# A helical minibinder against a bacterial group 2 Ig-like protein

The surface covered by the binder consisted of β-strands and their connecting loops, a mixture of nonpolar, polar and charged residues. It belonged to a bacterial group 2 Ig-like protein from Prevotellaceae, possibly a single domain of that protein. Nothing here was measured experimentally: all structures and binding effects were predicted by computation.

Target sequence: MKTKVFFKSTAVAVCCLTSFAFASCSKNDDTPPISHLTFDKNKVELAEGNKVTVKVGGGVEPYKVTTGDAKIATATVEKNVITITGVKKGGTVINVSDKNKKSGIVTVVVKDAASALTFDKPTVTLAINKTEQVTVKGGTGPYMAVVQTPTVASAEVKGNVITVKGLKTGATTITVNDKNKNVGTIAVTIK

Starting binder, 64 residues: SEEEDELILAIRKYLREQMERLRERMMEDGDYSDEEMRRMQRRYNAANRRLYEFKELVERRRAQ

Co-folded model of the target and the binder:
Amino acid sequence: MKTKVFFKSTAVAVCCLTSFAFASCSKNDDTPPISHLTFDKNKVELAEGNKVTVKVGGGVEPYKVTTGDAKIATATVEKNVITITGVKKGGTVINVSDKNKKSGIVTVVVKDAASALTFDKPTVTLAINKTEQVTVKGGTGPYMAVVQTPTVASAEVKGNVITVKGLKTGATTITVNDKNKNVGTIAVTIK
Amino acid sequence: SEEEDELILAIRKYLREQMERLRERMMEDGDYSDEEMRRMQRRYNAANRRLYEFKELVERRRAQ
């Protein structure tokens, strides 16, 4: 019972249980395939706004695609290349059929958009003992700021606002992370 | 002395490990209040500053 060769993603396992009604409870698992469509990927994960492609084979063009939930993902097909576009976080399927009504399914999981952090002031210059506020743009809080050379400047975070204080003449950087490990940097010069 | 330098390096390693644990806690999907978040951030920043001070101390002693 301790042999664990399966992947240990607990969050994914919970999502699989909640999406059980979409795939594993269907009676399709008992259907013997006579001839079925093949895919280079039968499961895809992508961020909101991103696209991935899946090649379909084992059938006769033209192929048709239908998304299970267009609010989560959309799909188009050209020849044997299916282009899947992530719309909103969630899970769905893409149903694919060929000219002869052979069918297959591609499972799609859409994740929150990955974004680089940007700032209203990505470069600041200030005097010793003065402060400057920098507002984080993008990402999902909470945010965390780390000063590379903490004897030169300090940083405190409140919400999405970083207060930078000059301590010693020099230059340093502040690395900012959000909840999803998106990263940005602020260049700081103290005169 | 080299024994003192090794102690300082061990303390720096401990501080890095504590900082990493604090970072993981702050970035988990947890419901921390704004005050709890700021308290953890201040502890992280204090450890980072001390880590840097020890780094500079070791470098100055070895340059002498």

In each round, one or more swaps were made in the parent, the best design so far, and the variant was compared with it.

## Round 1: R23Q+R49L

Binder R23 lay in the first helix and R49 in the second. Neither had assignable contacts, because the starting design could not be placed reliably on the target. The modelled interface improved, and this variant became the parent. Q23 rested against target M144, and L49 against target P150 and T151. Leucine plausibly suited the proline ring and threonine methyl group better than a charged arginine, although the swaps were not tested separately.

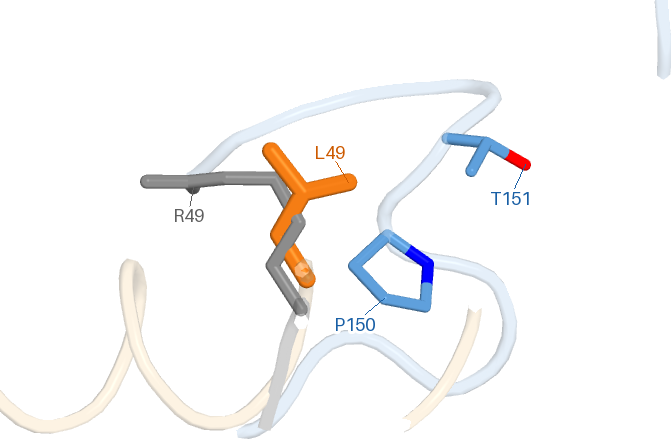
R49L beside target P150 and T151, with the old side chain gray, the new one orange and target residues blue. Here and below, any dashes link polar atoms that lie close in one sampled model; the discussion ignores those that don't recur across predictions.

## Round 2: N48Q+L49R

Binder N48 hydrogen-bonded to the backbone of target V147 and touched P150, while L49 covered P150 and T151. Predicted binding was sharply reduced, and the parent stayed. No dependable binding arrangement remained. The longer glutamine may have overshot the backbone partner, or the returning arginine may have spoiled the nonpolar contact.

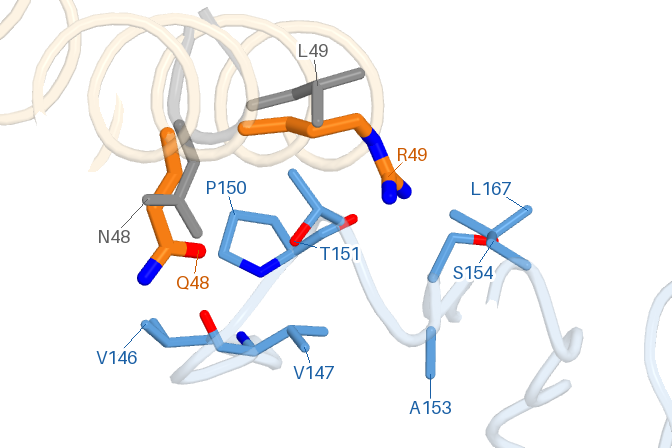
N48Q+L49R, laid onto the parent's pose, near target V147, P150 and T151.

## Round 3: L49D+Y52Q

Binder L49 and Y52, a helical turn apart, together covered the target loop from T149 to T151. The modelled interface deteriorated severely, and the variant was dropped. Its position on the target became uncertain, probably because exchanging a leucine and an aromatic ring for polar groups removed much of the cover over P150.

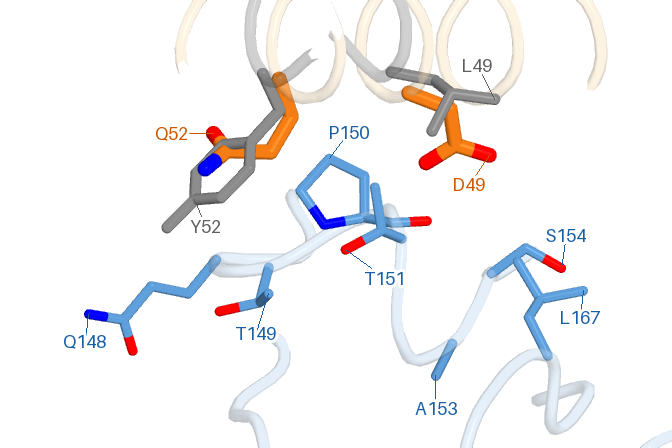
L49D+Y52Q, laid onto the parent's pose, near target T149, P150 and T151.

## Round 4: Y44D

Binder Y44, in the second helix, lay across target M144 and V146. This swap alone greatly reduced predicted binding and was discarded. The binder no longer settled into a credible pose. A short, charged aspartate presumably could not replace a broad ring against these nonpolar side chains.

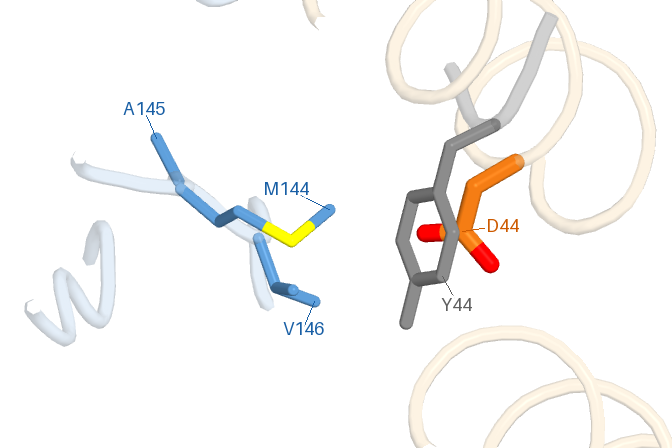
Y44D beside target M144, A145 and V146.

## Round 5: R38Y+R42K

In the second helix, binder R38 sat near the like charge of target K158, and R42 formed a salt bridge with target E156. The modelled interface deteriorated, so the parent was retained. Y38 only grazed E156, and K42 found no lasting partner. Binder Q41 also lost its hydrogen bond to the target A145 backbone, and N48 its contact with P150. These losses, with that of the salt bridge, apparently outweighed any relief from repulsion.

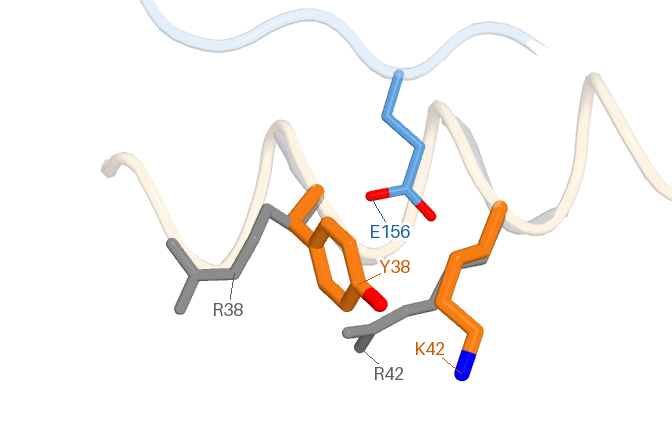
R38Y+R42K near target E156, with the old binder laid onto the new pose.

## Round 6: M26Q+Y52G

Binder M26 reached from the first helix to target M144, and Y52 leaned on target T149 and P150. Predicted binding was heavily reduced, and neither swap was kept. The complex could no longer be modelled with confidence. Glycine removed the ring and tends to loosen helices, while glutamine made a nonpolar contact more polar. Either could have been responsible.

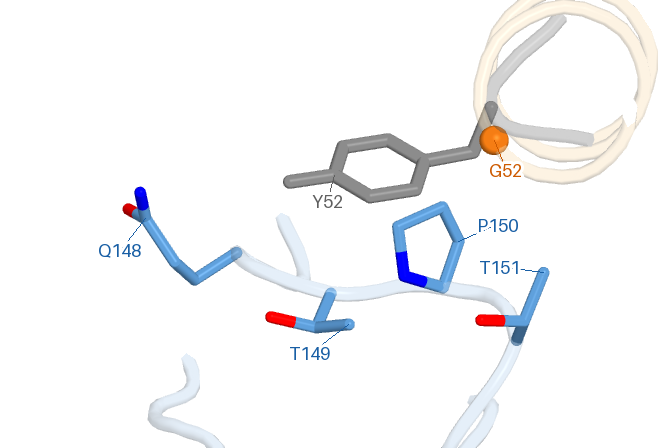
Y52G beside the target loop from Q148 to T151.

## Round 7: D29W+N45S

Binder D29, in the loop between the helices, brushed target K179, while N45 hydrogen-bonded to the backbone of target A155. The modelled interface deteriorated badly, leaving the parent in place. No reliable pose emerged. Serine may have been too short to reach the strand, or the bulky tryptophan may have disturbed the loop.

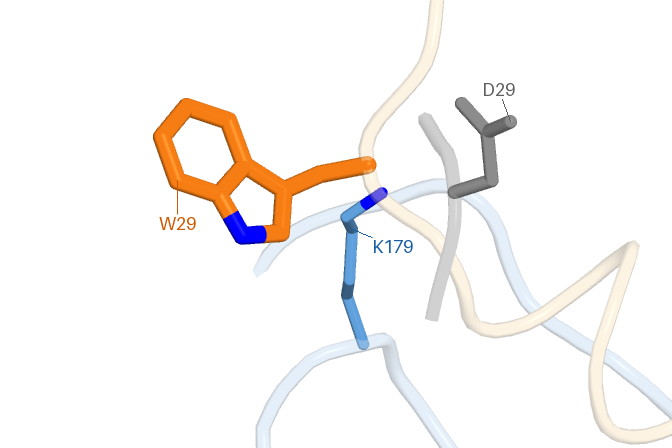
D29W, laid onto the parent's pose, near target K179.

## Round 8: L15Y

Binder L15, in the first helix, had no persistent contact with the target. Predicted binding was improved, and the swap was carried forward. Y15 did not engage the target either, so the contacts offered no explanation. An effect on the binder's own fold was one possibility.

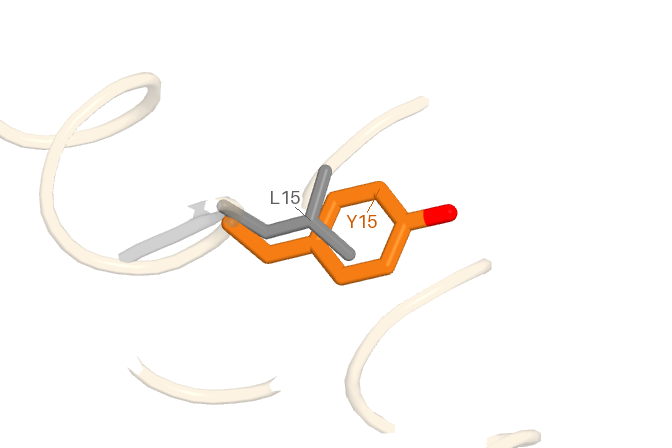
L15Y, with the old binder laid onto the new pose and no target residue close enough to draw.

## Round 9: R12A+N48H

Binder R12, in the first helix, had no regular target partner, whereas N48 bonded to the V147 backbone and touched P150. Predicted binding was greatly reduced, and the pair was rejected. A12 remained out of contact. H48 still met P150, but the hydrogen bond disappeared, as did binder Q41's packing against target A145. Together with round 2, this suggested that asparagine had a suitable reach for the backbone, though neither round isolated it.

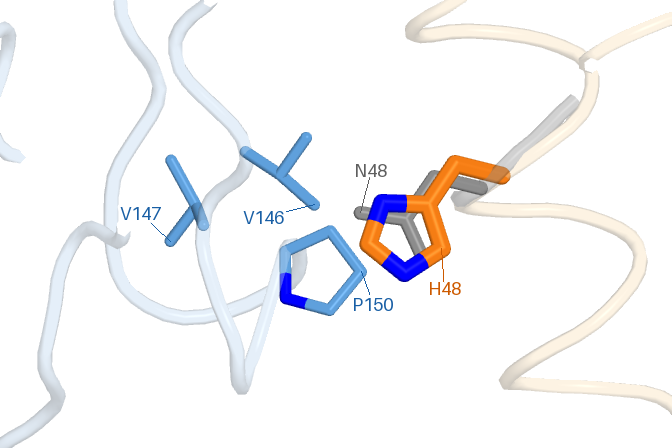
N48H beside target V146, V147 and P150.

## Round 10: E24R+Y52H

Binder E24, in the first helix, made no sustained target contact, while Y52 spanned target T149, P150 and T151. The modelled interface improved, giving a new parent. R24 also stayed clear of the target, but H52 kept the P150 contact and added a hydrogen bond to the Q148 backbone. Elsewhere, binder M27 met target K179, the backbones of D29 and G30 bonded to that lysine, and R38 no longer crowded target K158. Histidine may have helped by combining a flat ring with a well-placed polar nitrogen, but E24R could have contributed.

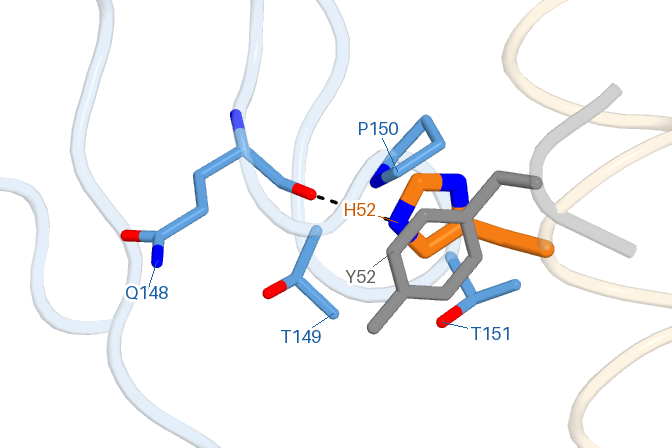
Y52H beside target Q148, T149, P150 and T151.

## Round 11: L49I+E56T

Binder L49 covered target P150 and T151. Farther along the helix, E56 hydrogen-bonded to T151 and formed a salt bridge with target K168. The modelled interface deteriorated steeply, and the parent stood. The binder's placement became unreliable. Threonine lacked glutamate's reach and charge, and both new residues were β-branched, which may have strained the helix or altered its packing.

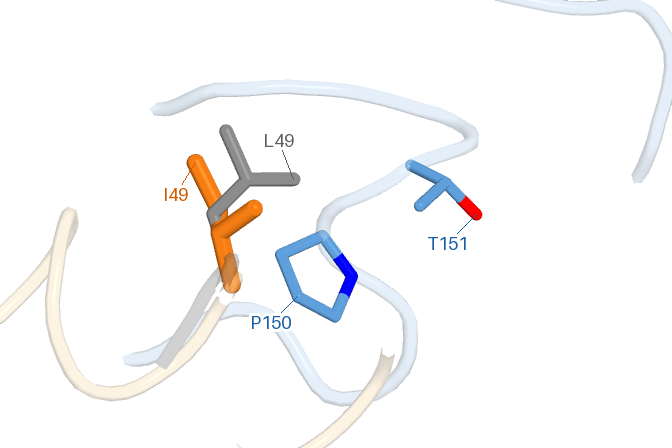
L49I beside target P150 and T151.

## Round 12: Q23L+M26L+H52F

Binder Q23 and M26 both touched target M144, while H52 bonded to the Q148 backbone and lay against P150. Predicted binding was much reduced, and all three swaps were set aside. No convincing pose survived. Phenylalanine could not make histidine's hydrogen bond, but the earlier tyrosine had managed without it, so a poor fit of the branched leucines around M144 was also plausible.

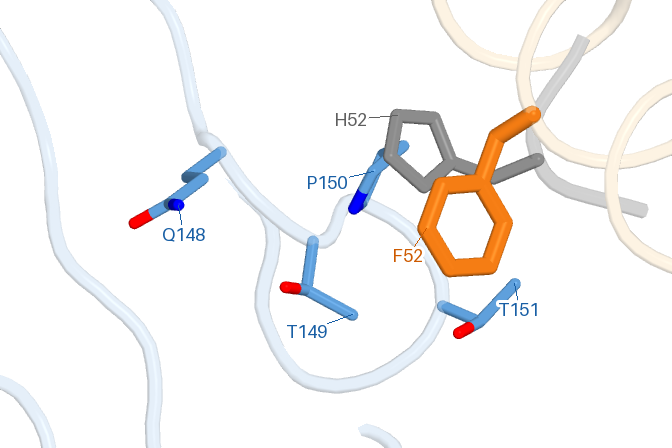
H52F beside the target loop from Q148 to T151.

## Round 13: R38E

Binder R38 now made only glancing contact with target V157 and K158. Predicted binding was essentially unchanged, and the parent was kept. E38 settled against K158 without forming a salt bridge, which may explain why the complementary charge brought no clear gain.

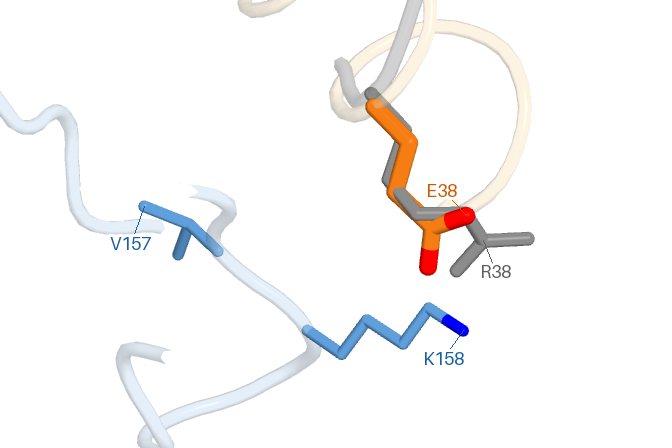
R38E beside target V157 and K158.

## Round 14: E56D

Binder E56 reached both target T151 and K168. Shortening it by one methylene group made the modelled interface deteriorate sharply, and the swap was not retained. D56 held neither partner. Farther away, binder M27 lost target N177 and K179, and the D29 backbone lost its bond to K179. Since the charge was preserved, reach appeared to matter, and losing this anchor may have shifted the whole binder.

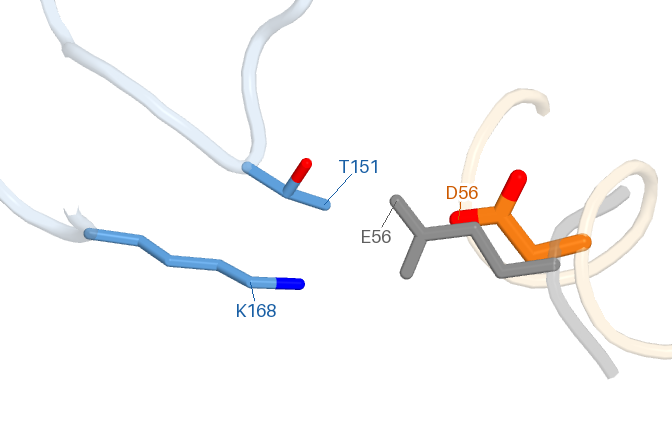
E56D near target T151 and K168.

## Round 15: Q23R+D34E+R38E

Binder Q23 touched target M144, D34 at the start of the second helix had no stable partner, and R38 skimmed target V157 and K158. Predicted binding was improved, and all three swaps were adopted. The restored R23 still lay against M144, E34 hydrogen-bonded to the target G159 backbone, and E38 met K158. Binder D31 also gained a salt bridge with target K179. Because R38E alone had been neutral, the gain probably involved the longer reach of E34, the arginine, or the combination.

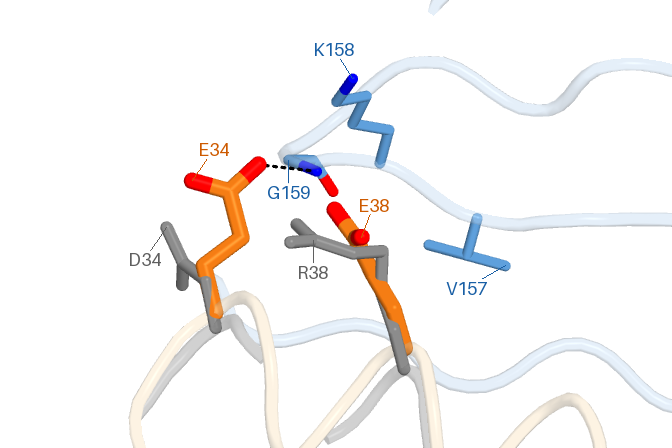
D34E+R38E beside target V157, K158 and G159.

## The resulting design

The best design came from round 15 and carried L15Y+E24R+D34E+R38E+R49L+Y52H relative to the start. Its predicted binding was greatly improved, and its interface was modelled with confidence.

Final binder: SEEEDELILAIRKYYREQMERLRRRMMEDGDYSEEEMERMQRRYNAANLRLHEFKELVERRRAQ

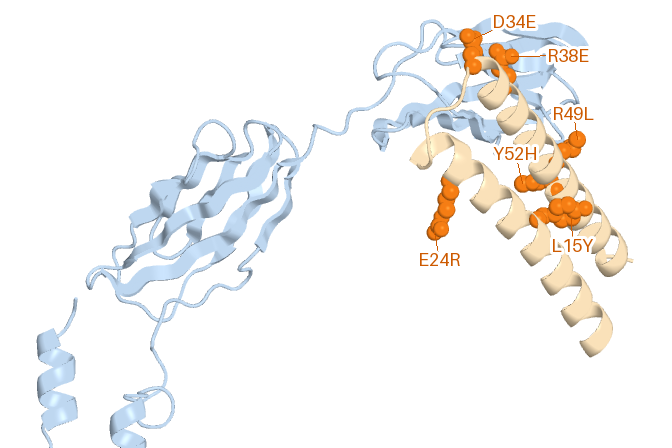
The whole final complex, with the target pale blue, the binder pale orange and side chains that differ from the start as orange spheres.

## What this target wants from a binder

The predictions favored nonpolar cover over two target patches. Binder Y44 covered M144 and V146, with M26, M27 and R23 also gathered around M144. Over the P150 loop, the preferred pair was leucine at binder position 49 and histidine at 52, a ring that could also bond to the Q148 backbone.

They also favored polar side chains of suitable length along the target's exposed backbone: binder Q41 to A145, N45 to A155, N48 to V147 and E34 to G159. Binder E56 anchored one end at target T151, although its K168 salt bridge was absent from the final model. At the other end, the G30 backbone and acidic D31 held target K179.

The clearest things to avoid, each shown by a single swap, were aspartate in place of the ring at binder position 44 and aspartate in place of the longer glutamate at 56. Combined swaps also argued, less directly, against charge at 49, removing the ring at 52, or replacing M26, R42, N45 or N48.